Interviewer: The target is a DUF192 domain-containing protein from Kordiimonadales.

Target sequence: MAAFFVLSLLTVSGTVRGDAYNTELVVEKADGSKYAFATELALTTAQRNMGMMFRKKIAPNQGMLFIFKDSDFRRFWMRNTYIPLDIIYLKADGSIINIVANAEPRTDTGRPSEGKAKAVFEIAGGRAEELGIKVGDVIRHALLGNMKAAGSAAADNGR

Starting minibinder: MNEELLRIAIIQNFELGLKDFAEAESKKMQKEIYNFIKMLIKEVKDPELKKELKKEFKKEIKKVKKKE

Here is the predicted structure of the unmutated complex.
Amino acid sequence: MAAFFVLSLLTVSGTVRGDAYNTELVVEKADGSKYAFATELALTTAQRNMGMMFRKKIAPNQGMLFIFKDSDFRRFWMRNTYIPLDIIYLKADGSIINIVANAEPRTDTGRPSEGKAKAVFEIAGGRAEELGIKVGDVIRHALLGNMKAAGSAAADNGR
Amino acid sequence: MNEELLRIAIIQNFELGLKDFAEAESKKMQKEIYNFIKMLIKEVKDPELKKELKKEFKKEIKKVKKKE
Repeated sequence: MAAFFVLSLLTVSGTVRGDAYNTELVVEKADGSKYAFATELALTTAQRNMGMMFRKKIAPNQGMLFIFKDSDFRRFWMRNTYIPLDIIYLKADGSIINIVANAEPRTDTGRPSEGKAKAVFEIAGGRAEELGIKVGDVIRHALLGNMKAAGSAAADNGR
Repeated sequence: MNEELLRIAIIQNFELGLKDFAEAESKKMQKEIYNFIKMLIKEVKDPELKKELKKEFKKEIKKVKKKE
């Protein structure tokens, strides 16, 4: 019953491919190289508050993009979060403000943005260092207005 | 455009929330997920969708309670 209801809603709302609903996000490095992530969205207050809480793992090519209604200084925490995360703060145009690398699980310490953030991108802790993601790079996503809407193609696992 | 993605994301989070609620490893975790689902439903603007999600959540709550 619940599975049938859910399938009906998804079918009416459009096509979803791959795993659960994920959107394409691309990290475009200053040197021109690009890395694709299968990205969940946190668009409401409830979604942003839940974030990555209670997740037991995160794949190297997975992430979560938090989008706020306004640009403001943000403080993210690791409450009820079992896995380490890199917290990447973004301006409205997708440029990186700062990265809080490898945030420690289960800590309530507020980890601040160094400027007014419109969005936040969270990935596996250590992944930003592994790929050399840093200030100067740009996060591209349809909801940031700096990327064309993705087609129905399977996610590229390239680096 | 954003409205369609928001609707899809809400439905996905609701479904994942129901699964996490049923599989919660502690009562504290179960309570946190319950509160998340309640809040998520409150944020739905479409009254028909909100009504359907409330129905599904109530059914899942009864199902989980009977197994405890």

All structures and outcomes here are computed predictions, untested by experiment.

How is the binder change E4Q expected to compare with the starting design?

Designer: Binding is likely comparable, so the start remains the incumbent. The pose shifts, but neither glutamate nor glutamine at this first-helix position keeps a steady contact with the target.

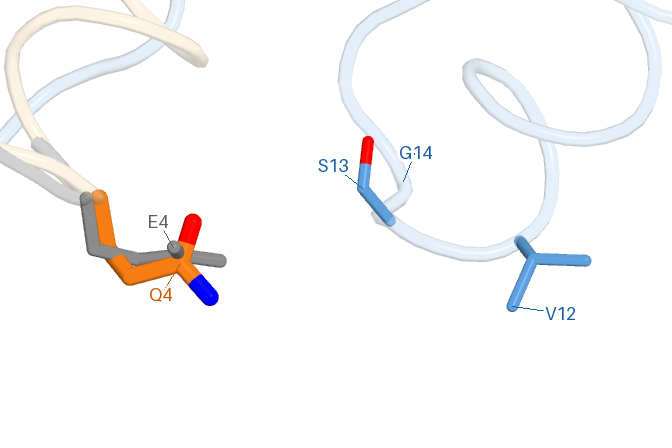
E4Q near target V12, S13 and G14, with the old side chain gray, the new one orange and target residues blue. Dashes in these pictures mark polar contacts in a single prediction; only those that persist from model to model count as bonds in the text.

Interviewer: Is the effect of E15K on affinity positive, negative or null?

Designer: Positive, by prediction, and this candidate becomes the incumbent. In the first helix, glutamate rests against target V6, whereas lysine, in a shifted pose, only grazes target L10. The charge reversal may matter, but these contacts don't explain the gain.

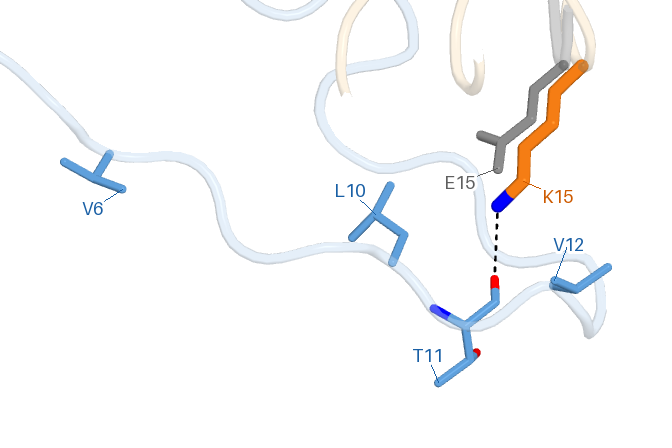
E15K with target V6, L10, T11 and V12.

Interviewer: Suppose A9M is introduced. What happens to binding?

Designer: It is predicted to weaken, so alanine stays. This first-helix residue lies against target Y21, and with methionine the binder has no reliable placement. A long, nonpolar side chain may be hard to fit there.

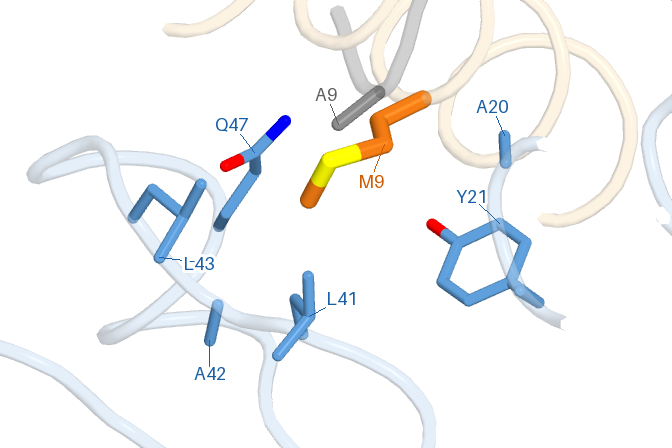
A9M with target Y21, L41, L43 and Q47.

Interviewer: Does I11W/F36R/M39F/E43R favour or disfavour binding?

Designer: It strongly disfavours predicted binding and is dropped. Binder I11 only brushes target L9, but the other positions form a patch on the second helix. F36 meets target A46 and M50, M39 meets target T45 and A46, and E43 hydrogen-bonds to target T44 and the backbone of T45 and A46. The candidate has no dependable pose. Arginines plausibly disrupt this patch, though no single change can be blamed.

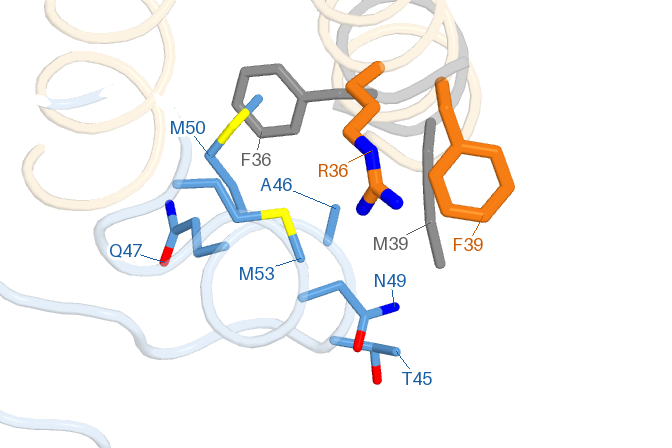
F36R and M39F with target T45, A46, Q47 and M50.

Interviewer: How does M29E compare with the incumbent?

Designer: Binding is expected to be impaired, so methionine stays. This second-helix residue touches target F54 either way, and glutamate adds a hydrogen bond to target Y82. But the pose moves: binder E25 loses its salt bridge to target K56, and binder M39 leaves target T45 and A46. The new bond apparently cannot repay those losses and the cost of putting a charge beside a nonpolar ring.

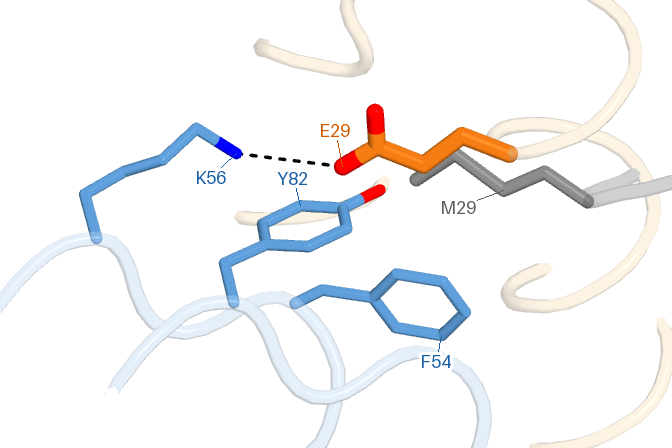
M29E with target F54, K56 and Y82.

Interviewer: What is the effect of R7Q/N13H/E25D/K28L on affinity?

Designer: Strongly negative in the prediction, and the incumbent stands. Binder R7 and K28 merely skim target L9 and N80, respectively. Binder N13 hydrogen-bonds to target Q47, and E25, in a loop, pairs with target K56. The candidate cannot be placed with confidence. Bulkier histidine or shorter aspartate could spoil those polar links, but their effects aren't separated.

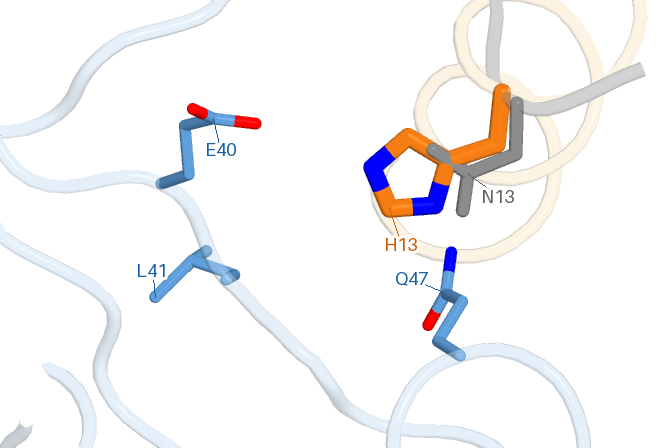
N13H with target E40, L41 and Q47.

Interviewer: What would happen with L5K/K28R/F36Y/E43A?

Designer: Modelled binding weakens greatly, so none of it is kept. In the incumbent, L5 lies against target Y21, K28 is peripheral, and F36 and E43 both meet target A46. The candidate's pose is uncertain. Alanine cannot make the side-chain hydrogen bonds of E43, which is one plausible cause among several.

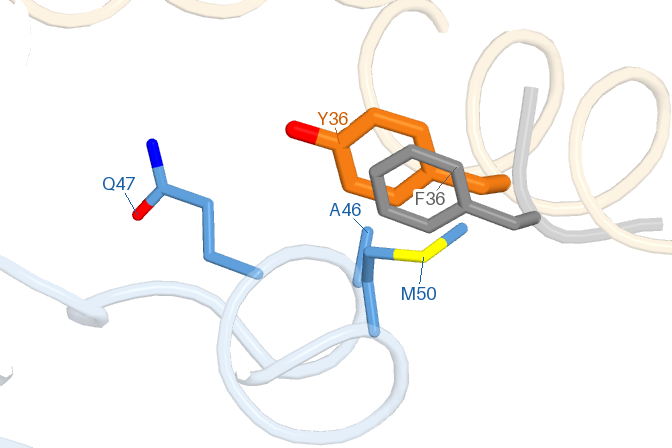
F36Y with target A46, Q47 and M50.

Interviewer: Does L5M/A9E/E32K/E43S help or hinder binding?

Designer: It is predicted to hinder it severely and is set aside. Binder L5 and A9 originally touch target Y21, E32 leans on target F54, and E43 reaches the target backbone. No convincing pose remains afterwards. Serine may be too short to replace E43, but the other changes could also contribute.

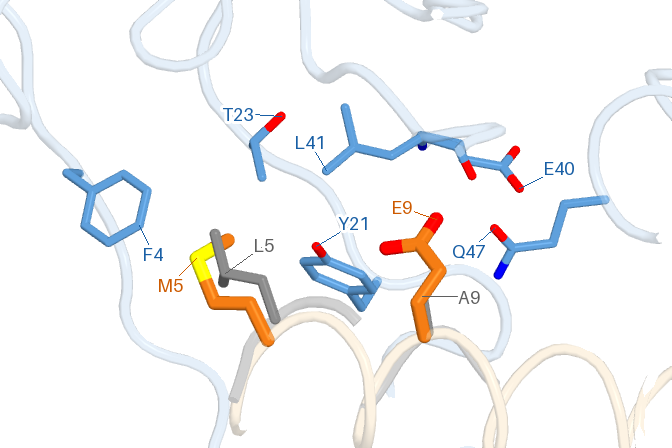
A9E and L5M laid onto the earlier design's pose, with target Y21, L41 and Q47.

Interviewer: What is expected of N2D/L6M/E25Q/F36Y against the incumbent?

Designer: Binding is likely much impaired, so the incumbent holds. Binder N2 hardly reaches target L143, while L6 sits against target L43. Glutamine removes the charge that pairs with target K56, and tyrosine adds a hydroxyl to the ring beside target A46 and M50. Either could hurt, but with combined changes and no trustworthy pose, the cause stays open.

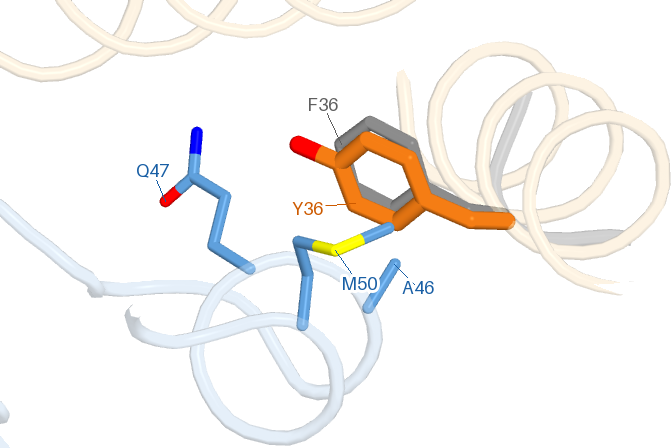
F36Y beside target A46, Q47 and M50.

Interviewer: Is E43A alone positive, negative or null?

Designer: Its computed effect is strongly negative, so glutamate stays. Its hydrogen bonds to target T44 and the backbone of T45 and A46 lie at the start of a target helix, where exposed backbone NH groups typically welcome a negative charge. Alanine offers them no partner, and the binder loses its defined pose. This isolated change suggests that E43 is an anchor.

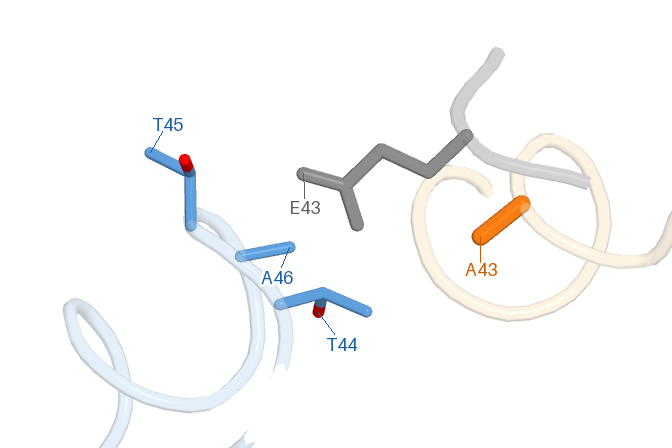
E43A with target T44, T45 and A46.

Interviewer: Suppose the binder takes Q12T. What follows?

Designer: Predicted binding improves greatly, and Q12T joins E15K in the incumbent. Glutamine in the first helix rests on target Y21, while threonine rests on target A20. Binder I8 also leaves target Y21, but N13 gains a hydrogen bond to target E40, and K15 settles against target L10. The shorter side chain may let its neighbours seat better.

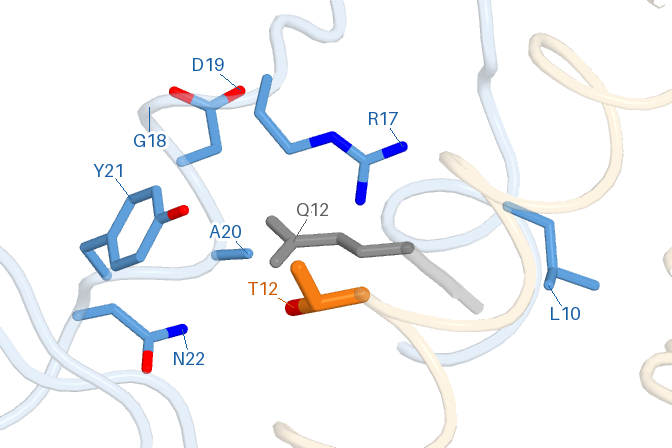
Q12T with target L10, A20 and Y21.

Interviewer: Does F36H favour or disfavour binding?

Designer: It heavily disfavours modelled binding and is not kept. Histidine retains target M50 but trades A46 for F54 as the pose shifts. Binder M29 and E32 gain contacts with target Y82 and N80, while the first helix loses links to target T44, E40 and L10. The smaller, more polar ring seems a poor match for this nonpolar patch.

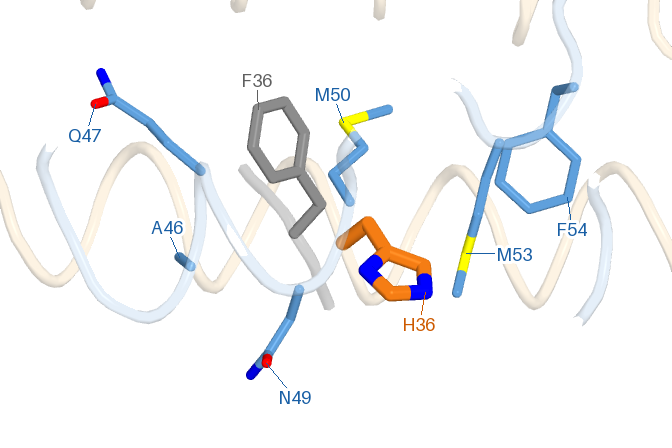
F36H with target A46, M50 and F54.

Interviewer: How should I8Q compare with the incumbent?

Designer: Predicted binding is comparable, so it isn't adopted. Isoleucine in the first helix only grazes target N22, and glutamine finds no lasting partner. Binder A9, I10 and N13 lose some contacts with target Q47 and T44, at no evident cost.

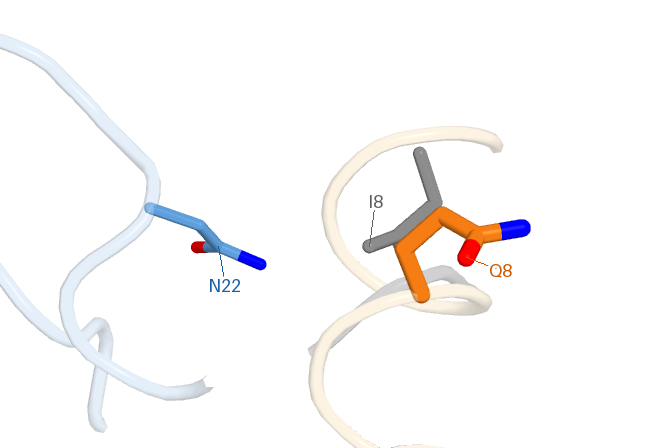
I8Q with target N22.

Interviewer: Which way does I8Q/A9N/K42E/K67A move affinity, if at all?

Designer: The predicted effect is positive, and all four changes enter the incumbent. Binder A9 hydrogen-bonds to target Q47 through its backbone, whereas asparagine can use its side-chain amide. Binder F36 also gains contact with target Q47, though N13 loses its bond to target E40. Binder Q8, E42 and A67 have no steady target partners. A9N is therefore a plausible contributor, but it is never isolated.

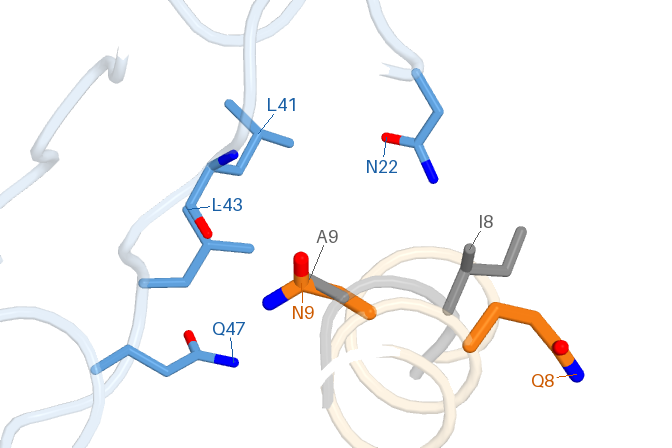
A9N and I8Q with target N22, L41, L43 and Q47.

Interviewer: What would E3K do to binding?

Designer: Little change is expected, and the incumbent stays. Neither side chain at this first-helix position engages the target steadily, which may be why reversing the charge is tolerated.

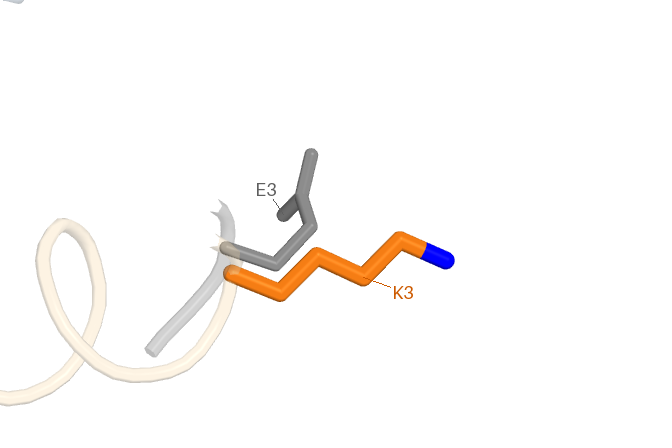
E3K, with no target residue near enough to draw.

Interviewer: Does L49M help or hinder?

Designer: Neither, according to the prediction, so leucine stays. It has no steady target contact from the third helix, while methionine reaches target F5. An extra contact need not bring a gain.

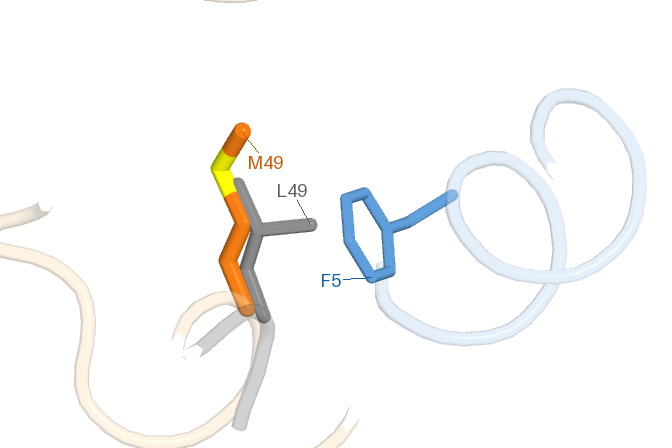
L49M with target F5.

Interviewer: What is expected of F36H on the present incumbent?

Designer: Binding is again predicted to be much impaired, and phenylalanine stays. It covers target A46, Q47 and M50, while histidine meets N49 and M50 in a shifted pose. Contacts form with target Y21, Y82 and N80, but binder L6, N13 and K15 lose links to target L43, Q47 and T15, respectively. In both backgrounds, phenylalanine appears to help position the first helix too.

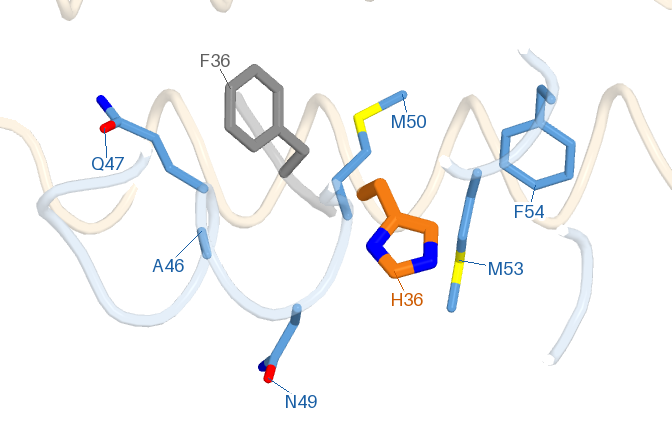
F36H with target A46, Q47, N49 and M50.

Interviewer: Which design is best overall?

Designer: The one carrying I8Q/A9N/Q12T/E15K/K42E/K67A. It is predicted to bind far better than the start, with a confidently modelled interface.

Final sequence: MNEELLRQNIITNFKLGLKDFAEAESKKMQKEIYNFIKMLIEEVKDPELKKELKKEFKKEIKKVKKAE

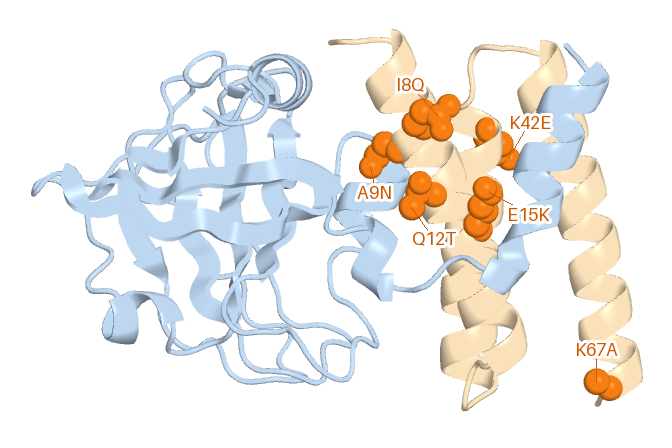
The final complex, with the target pale blue, the binder pale orange and side chains that differ from the start as orange spheres.

Interviewer: What does this target want from a binder?

Designer: The predictions favour a firm hold on target T44 through M50. The clearest preferences are glutamate at binder position 43, bonding to the start of that target helix, and phenylalanine at 36, flanked by nonpolar M39 and L40. Nearby, methionine at 29 suits target F54, and binder E25 pairs with target K56, though its contribution is not isolated.

On the binder's first helix, they favour compact threonine at 12 against target A20, and lysine at 15, which in the final design bonds to the backbone of target S8 and lies along V12 and T15. The amides of binder N9 and N13 meet target Q47, L5 and L6 cover target leucines, and D20 pairs with target R17.

The changes to avoid are alanine at 43, histidine at 36, glutamate at 29 and methionine at 9. Single changes at binder positions 3, 4, 8 and 49 make little predicted difference.